A cysteine lies on a strand of our target, with a pair of lysines to one side and a glutamate to the other. The target is the TRAM domain of RimO, the ribosomal protein uS12 methylthiotransferase, from Gloeobacter violaceus, and our binder is a nanobody. The structures here are computed models, so take every effect on binding as a prediction rather than a measurement.

Here is the target: ASQVGRVVPVLIEQENTQKKVWLGRSARFSPEIDGQVIVCGGAALNQLIPVRITAATPYDLCGEVFQ

And here is the starting nanobody: QVQLQESGGGLVQAGGSLRLSCAASGRTSRILQMGWYRQAPGKEREFVATITRYGNPNYADSVKGRFTISRDNAKNTVYLQMNSLKPEDTAVYYCAALVLTGPHRYFTVEDLTHYWGQGTQVTVSS

Predicted complex (target, then binder):
Amino acid sequence: ASQVGRVVPVLIEQENTQKKVWLGRSARFSPEIDGQVIVCGGAALNQLIPVRITAATPYDLCGEVFQ
Amino acid sequence: QVQLQESGGGLVQAGGSLRLSCAASGRTSRILQMGWYRQAPGKEREFVATITRYGNPNYADSVKGRFTISRDNAKNTVYLQMNSLKPEDTAVYYCAALVLTGPHRYFTVEDLTHYWGQGTQVTVSS
Repeated sequence: ASQVGRVVPVLIEQENTQKKVWLGRSARFSPEIDGQVIVCGGAALNQLIPVRITAATPYDLCGEVFQ
Repeated sequence: QVQLQESGGGLVQAGGSLRLSCAASGRTSRILQMGWYRQAPGKEREFVATITRYGNPNYADSVKGRFTISRDNAKNTVYLQMNSLKPEDTAVYYCAALVLTGPHRYFTVEDLTHYWGQGTQVTVSS
């Protein structure tokens, strides 16, 4: 089943200031999947936040802050 | 392709208000967020505000509390309500849409592409 539409916790690790997106990781990744979650919306470094997933590959996720 | 059309700019006295609009057309289903950037003479384009598909806003520190971004999903339109305007807010304001391009085995920031409007001038006199 697709991850798209699910809300998952993401730890925000980095800001990309040029694109105004955040990069983070979810506890749901397995050791074989070492991808990042690209997150749109208002966030801050080192914040664990709920993220609604909007696109996915087997390795990586894209989403936005859920609120 | 995404086309963006801004409106609502103009000349206003310090302390005044303006509301900018940006209508998106074309392949809008892949837009992840829309927003506003501005560029004053002799400066680089800087972030002002964004709003996500589901309505989560983000603001530059310099405009927090004075500017409000909102969207009307039925019209594919975002708005920037600018209150308590200062001469330092004088700039060309550009609407931007961040679009996830193409399917890939991996998502990177390079898979995200900005589309830009033509810009609308905001001038705040003292």

We number straight along each chain, without an antibody scheme. That cysteine is target Cys40, and the binder's CDR1 and CDR2 loops both rest against it. CDR2 also holds target Glu64, while CDR3 stretches from target Lys19 to Asp60. Mutations are always in the binder, and each variant is built on and compared with the best design so far, the baseline.

We begin with Leu32 to Asp and Tyr54 to Lys, and predicted affinity is far lower. In the baseline, Leu32 rests on target Cys40, and Tyr54 lies against target Arg52, Thr54 and Glu64. The variant has no reliable modelled position, so we can only infer that charged groups are poor substitutes for one or both packing surfaces.

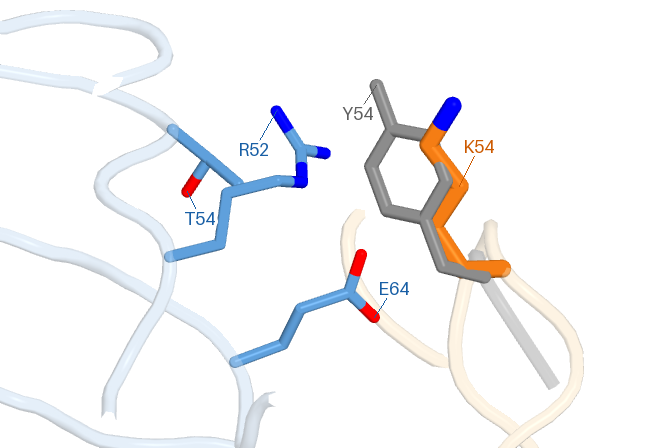
Tyr54 to Lys, with the old side chain gray, the new one orange, and target Arg52, Thr54 and Glu64 blue. Each close-up shows one of several predicted models, with close polar atoms joined by dashes; the text follows the consensus of the predictions, so the two can differ.

Now take Thr52 to Tyr, Tyr106 to Trp and Val109 to Tyr. Computed binding goes down sharply. Thr52 normally touches target Cys40 and hydrogen-bonds to Glu64, Tyr106 meets target Tyr59, and Val109 fits against target Asn16 and Leu23. Every replacement is larger, which suggests crowding, but the complex is too uncertain to show where.

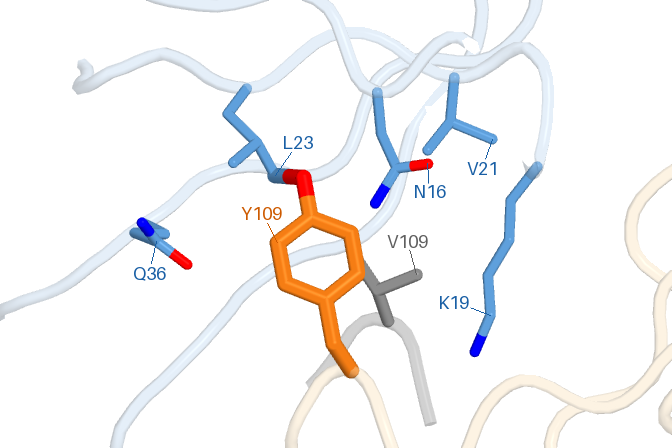
Val109 to Tyr, beside target Asn16, Lys19, Val21 and Leu23.

With Leu100 to Lys and Leu112 to Glu, the variant comes out far behind in the prediction. Leu100 only grazes target Ala55, whereas Leu112 sits on target Val21 and hydrogen-bonds through its backbone to Lys19. No trustworthy arrangement emerges. Putting a carboxylate against that valine is a plausible cost, though the lysine may contribute.

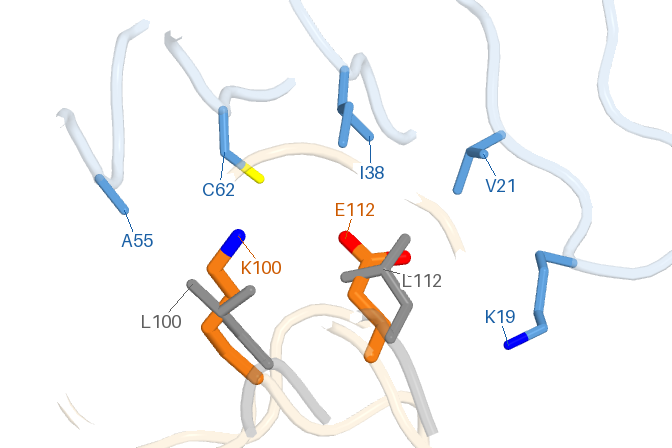
Leu112 to Glu and Leu100 to Lys, overlaid on the baseline pose near target Lys19, Val21, Ile38 and Ala55.

What about Leu98 to Met with Tyr106 to Arg? Predicted binding is essentially unchanged. Position 98 shifts its contact from target Lys19 to Val21, and Arg106 keeps target Tyr59 while adding salt bridges to Asp34 and Asp60. Among other adjustments, binder Leu32 leaves target Cys40. Salt bridges must pay for the water they displace, which may be why these bring no net gain. We keep the starting design.

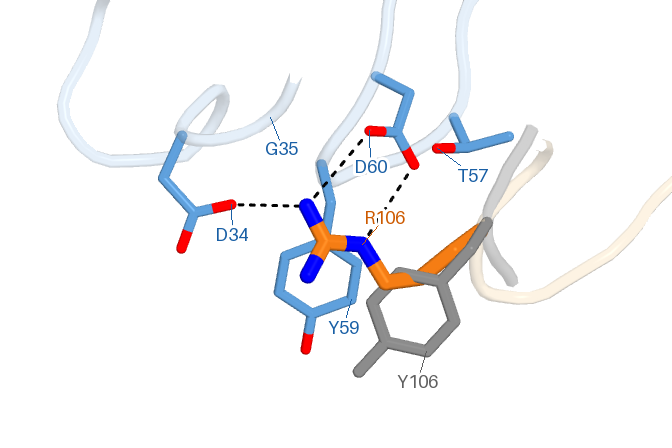
Tyr106 to Arg, with target Asp34, Tyr59 and Asp60.

Pairing Gln33 to Glu with Asn58 to Tyr is predicted to diminish binding. Gln33 hydrogen-bonds to the backbone of target Lys20; glutamate, lacking the amide donor, loses that bond but stays on target Cys40. Tyr58 adds packing against target Lys20, while binder Tyr106 comes off target Tyr59. Nearby hydrogen bonds rearrange too, so the cause is hard to place.

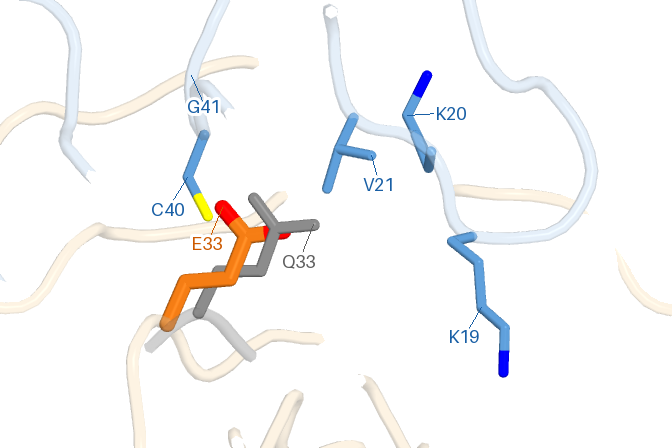
Gln33 to Glu, near target Lys19, Lys20 and Cys40.

Next come Gln33 to Met, Asn56 to Trp and Leu100 to Met, and predicted binding is reduced. Met33 exchanges the hydrogen bond to target Lys20 for packing, Trp56 spreads over target Gly41, Val65 and Gln67, and Met100 stays marginal. Meanwhile, binder Arg53 loses its backbone hydrogen bond to target Glu64. Perhaps the bulky tryptophan nudges CDR2 out of place.

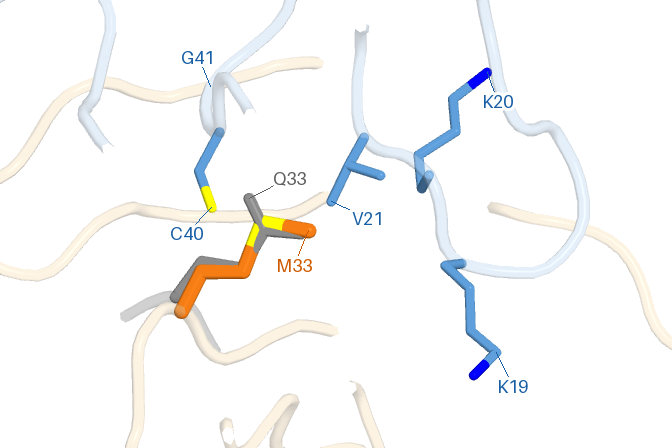
Gln33 to Met, with target Lys20, Cys40 and Gly41.

Change Asn56 to Ala and Phe107 to Ile, and predicted affinity is higher. Ala56 gives up a hydrogen bond to the backbone of target Gly42. Ile107 covers less than the ring did, but retains target Ala55, Ala56 and Thr57 and its own backbone bond to target Asp60. Binder Leu32 now also reaches target Cys62. Smaller side chains may let the surfaces settle together, although we cannot credit either mutation alone. Both enter the baseline.

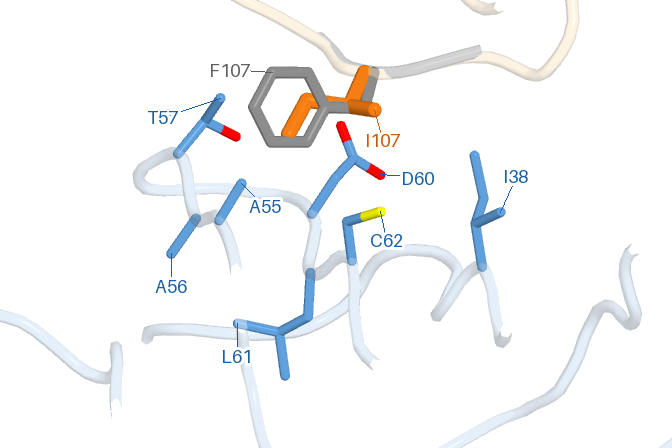
Phe107 to Ile, among target Ala55, Ala56, Thr57, Asp60 and Cys62.

From there we try Ile107 to Tyr and Val109 to Leu, and computed binding goes down. The tyrosine extends over target Asp60, Leu61 and Cys62, while binder Leu32 loses that cysteine. Leu109 keeps target Leu23, picks up Asn16, and meets Lys19 through a backbone hydrogen bond instead of packing. The contacts look no poorer overall, so they do not readily explain the loss.

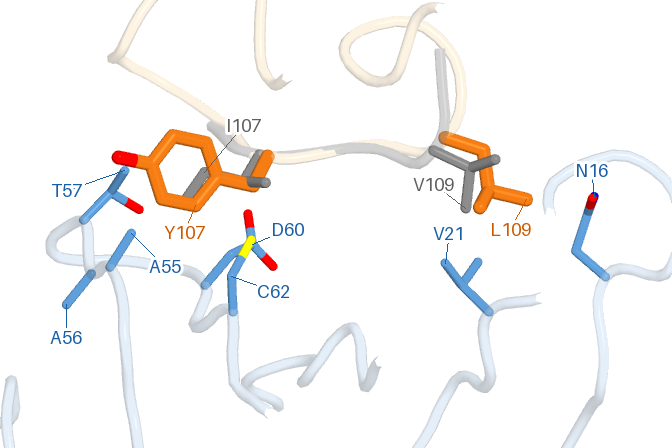
Ile107 to Tyr and Val109 to Leu, with target Asn16, Ala55, Thr57, Asp60 and Cys62.

For Tyr54 to Arg with Leu98 to Asp, predicted binding is greatly reduced. The nanobody cannot be placed with confidence. Arginine would bring positive charge to where Tyr54 lies against target Arg52, as lysine would have earlier, and aspartate removes the leucine surface that meets target Lys19. Either could be responsible.

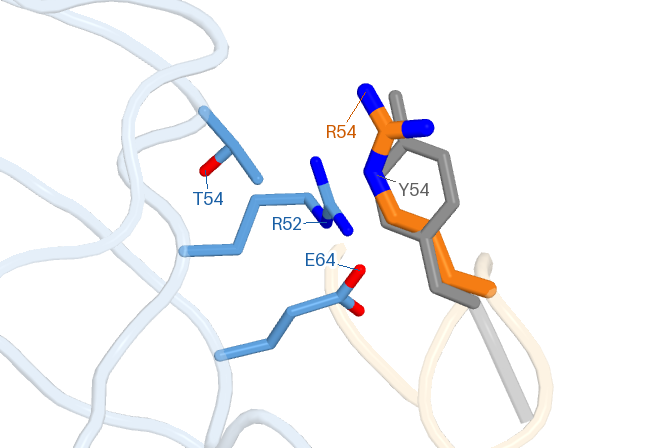
Tyr54 to Arg, beside target Arg52, Thr54 and Glu64.

Combining Asn58 to Asp with Ile107 to Phe leaves predicted affinity about the same. Asp58 keeps target Gly42, lets go of Gly41 and forms a salt bridge with Lys20. Phenylalanine recovers its broad footprint, out to target Leu61 and Cys62. The mutations could each be neutral or could cancel, and the baseline stays put.

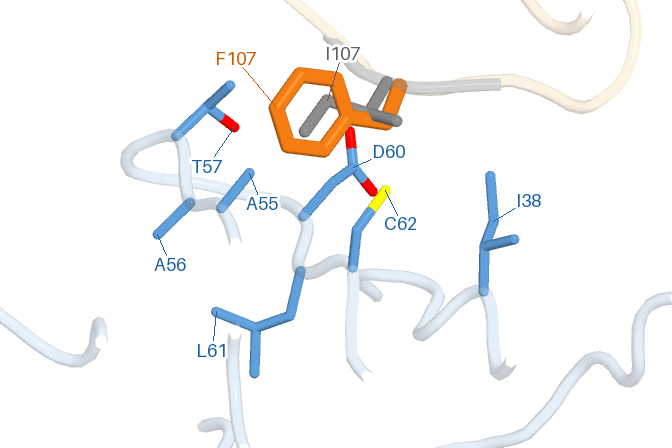
Ile107 to Phe, with target Ala55, Thr57, Asp60, Leu61 and Cys62.

Now consider Arg105 to Asp and Tyr106 to Thr. This variant comes out ahead in the prediction. Position 105 loses its backbone hydrogen bond to target Thr57, position 106 leaves target Tyr59, and both new residues merely brush the surface. The contacts do not account for the gain; possibly the loop sits more comfortably with shorter side chains. We carry both forward.

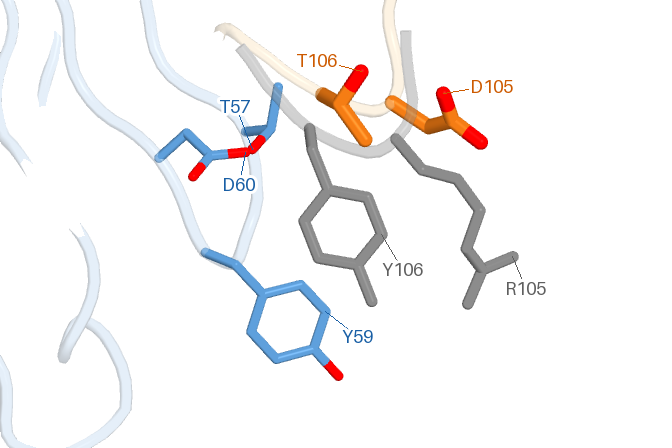
Arg105 to Asp and Tyr106 to Thr, near target Thr57, Tyr59 and Asp60.

Together, Thr52 to Arg, Thr106 to Leu and Thr108 to Trp are predicted to diminish binding severely. Of these threonines, only Thr52 is closely engaged, against target Cys40 and Glu64. We have no dependable complex to inspect, but as with tyrosine earlier, a large residue may not fit there. The tryptophan could also crowd target Ile38.

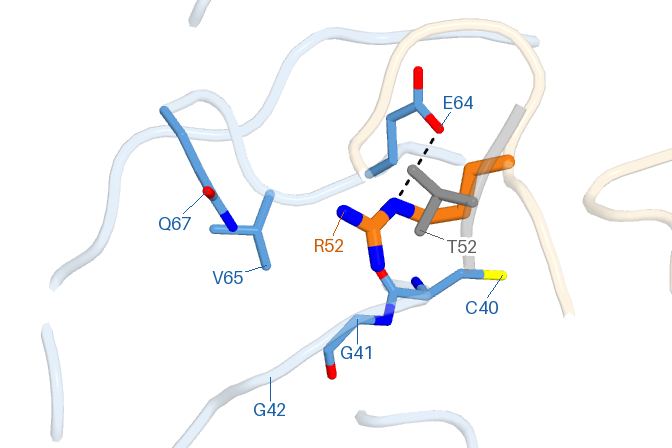
Thr52 to Arg, with target Cys40, Gly41, Gly42 and Glu64.

With Tyr54 to Phe and Ile107 to Thr, predicted affinity is much lower. Phe54 preserves the tyrosine's contacts. Thr107, however, loses the isoleucine's packing across the target patch around Ala55, Thr57 and Cys62, along with the backbone bond to Asp60. That points to the smaller, more polar threonine, though we never see it tested alone.

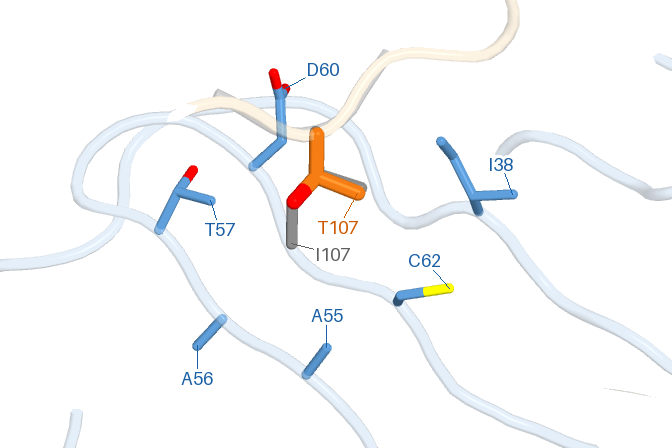
Ile107 to Thr, among target Ile38, Ala55, Thr57, Asp60 and Cys62.

We turn to Asp105 to Leu, Val109 to Asp and His114 to Tyr, and computed binding goes down. Leu105 reaches target Pro58 and Tyr59, Asp109 hydrogen-bonds to target Asn16 and pairs with Lys19, and Tyr114 bonds to that lysine's backbone. But packing is lost between position 109 and target Leu23, Leu32 and target Cys40, Leu98 and target Lys19, and Ile107 and target Ala55. The new interactions apparently fail to repay those losses.

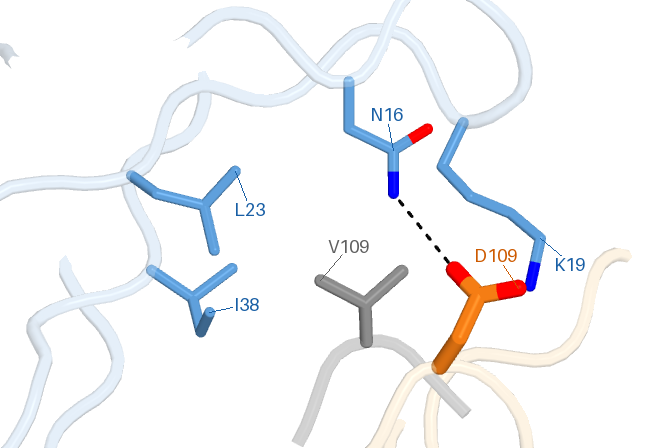
Val109 to Asp, beside target Asn16, Lys19, Leu23 and Ile38.

Together, Gln33 to Met, Arg53 to Lys and Asn58 to Asp are predicted to boost binding. Met33 gives up hydrogen bonds to the target backbone and lies against Lys20 and Cys40, Asp58 forms a salt bridge with that same Lys20, and Lys53 keeps the backbone bond to target Glu64. Binder Leu112 also gains packing against target Lys19 as binder Leu98 loses it. Met33 and Asp58 have each appeared in variants that gained nothing, so context seems to matter: perhaps they cooperate, one covering the lysine's hydrocarbon stem and the other meeting its charged tip. All three join the baseline.

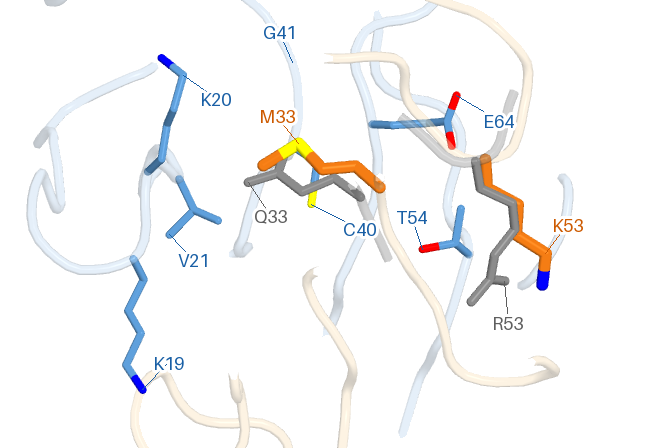
Gln33 to Met and Arg53 to Lys, with target Lys20, Cys40, Thr54 and Glu64.

Take Leu100 to Asp, Asp105 to Thr and Leu112 to Asp, and the variant comes out far behind in the prediction. Positions 100 and 105 hardly meet the target, but Leu112 nestles among target Lys19, Val21 and Ile38. No convincing complex is modelled. As with glutamate earlier, the likely difficulty is burying an acid against that largely nonpolar surface.

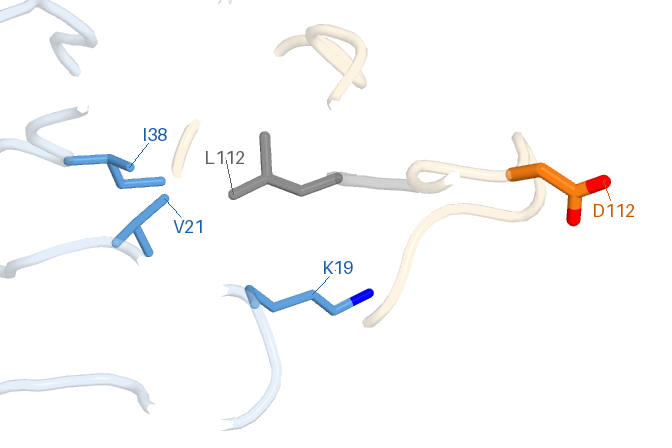
Leu112 to Asp, overlaid on the baseline pose beside target Lys19, Val21 and Ile38.

So our best design carries Gln33 to Met, Arg53 to Lys, Asn56 to Ala, Asn58 to Asp, Arg105 to Asp, Tyr106 to Thr and Phe107 to Ile. Its predicted affinity is far higher than the starting design's, and its interface is modelled with confidence.

Here is its sequence: QVQLQESGGGLVQAGGSLRLSCAASGRTSRILMMGWYRQAPGKEREFVATITKYGAPDYADSVKGRFTISRDNAKNTVYLQMNSLKPEDTAVYYCAALVLTGPHDTITVEDLTHYWGQGTQVTVSS

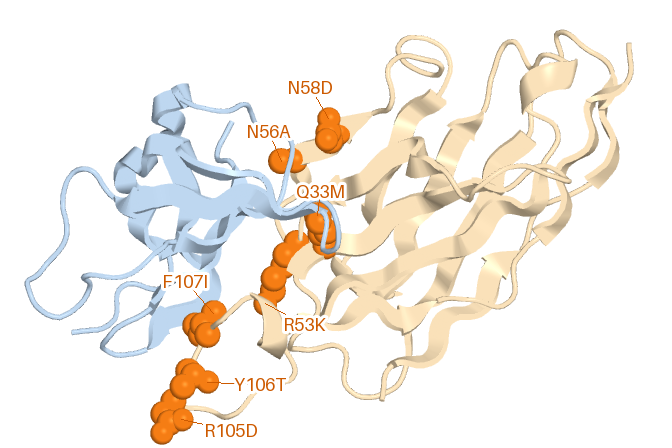
The whole final complex, with the target pale blue, the binder pale orange, and side chains that differ from the start as orange spheres.

What, then, does this target want? Around its Cys40, the predictions favor nonpolar packing from binder Leu32 and Met33, plus a compact Thr52 that also hydrogen-bonds to target Glu64. The binder backbone at 53 and 54 holds the same glutamate, with an aromatic ring at 54 lying against target Arg52 and Thr54. Target Lys20 is met by packing from binder Met33 and Phe47 and by an acid at binder position 58.

In CDR3, they favor a substantial hydrophobic residue at 107, isoleucine or possibly phenylalanine, with Val109 on target Leu23, Leu112 on target Val21 and Ile38, and His114 alongside target Lys19. Short side chains suffice at binder positions 56, 105 and 106.

They argue against bulk at binder position 52, positive charge at 54, acids at 32, 98, 109 or 112, and a small polar residue at 107. Because the mutations come in groups, each of these is an inference. Across the variants, though, preserving close nonpolar packing is a better guide to predicted affinity than simply adding contacts.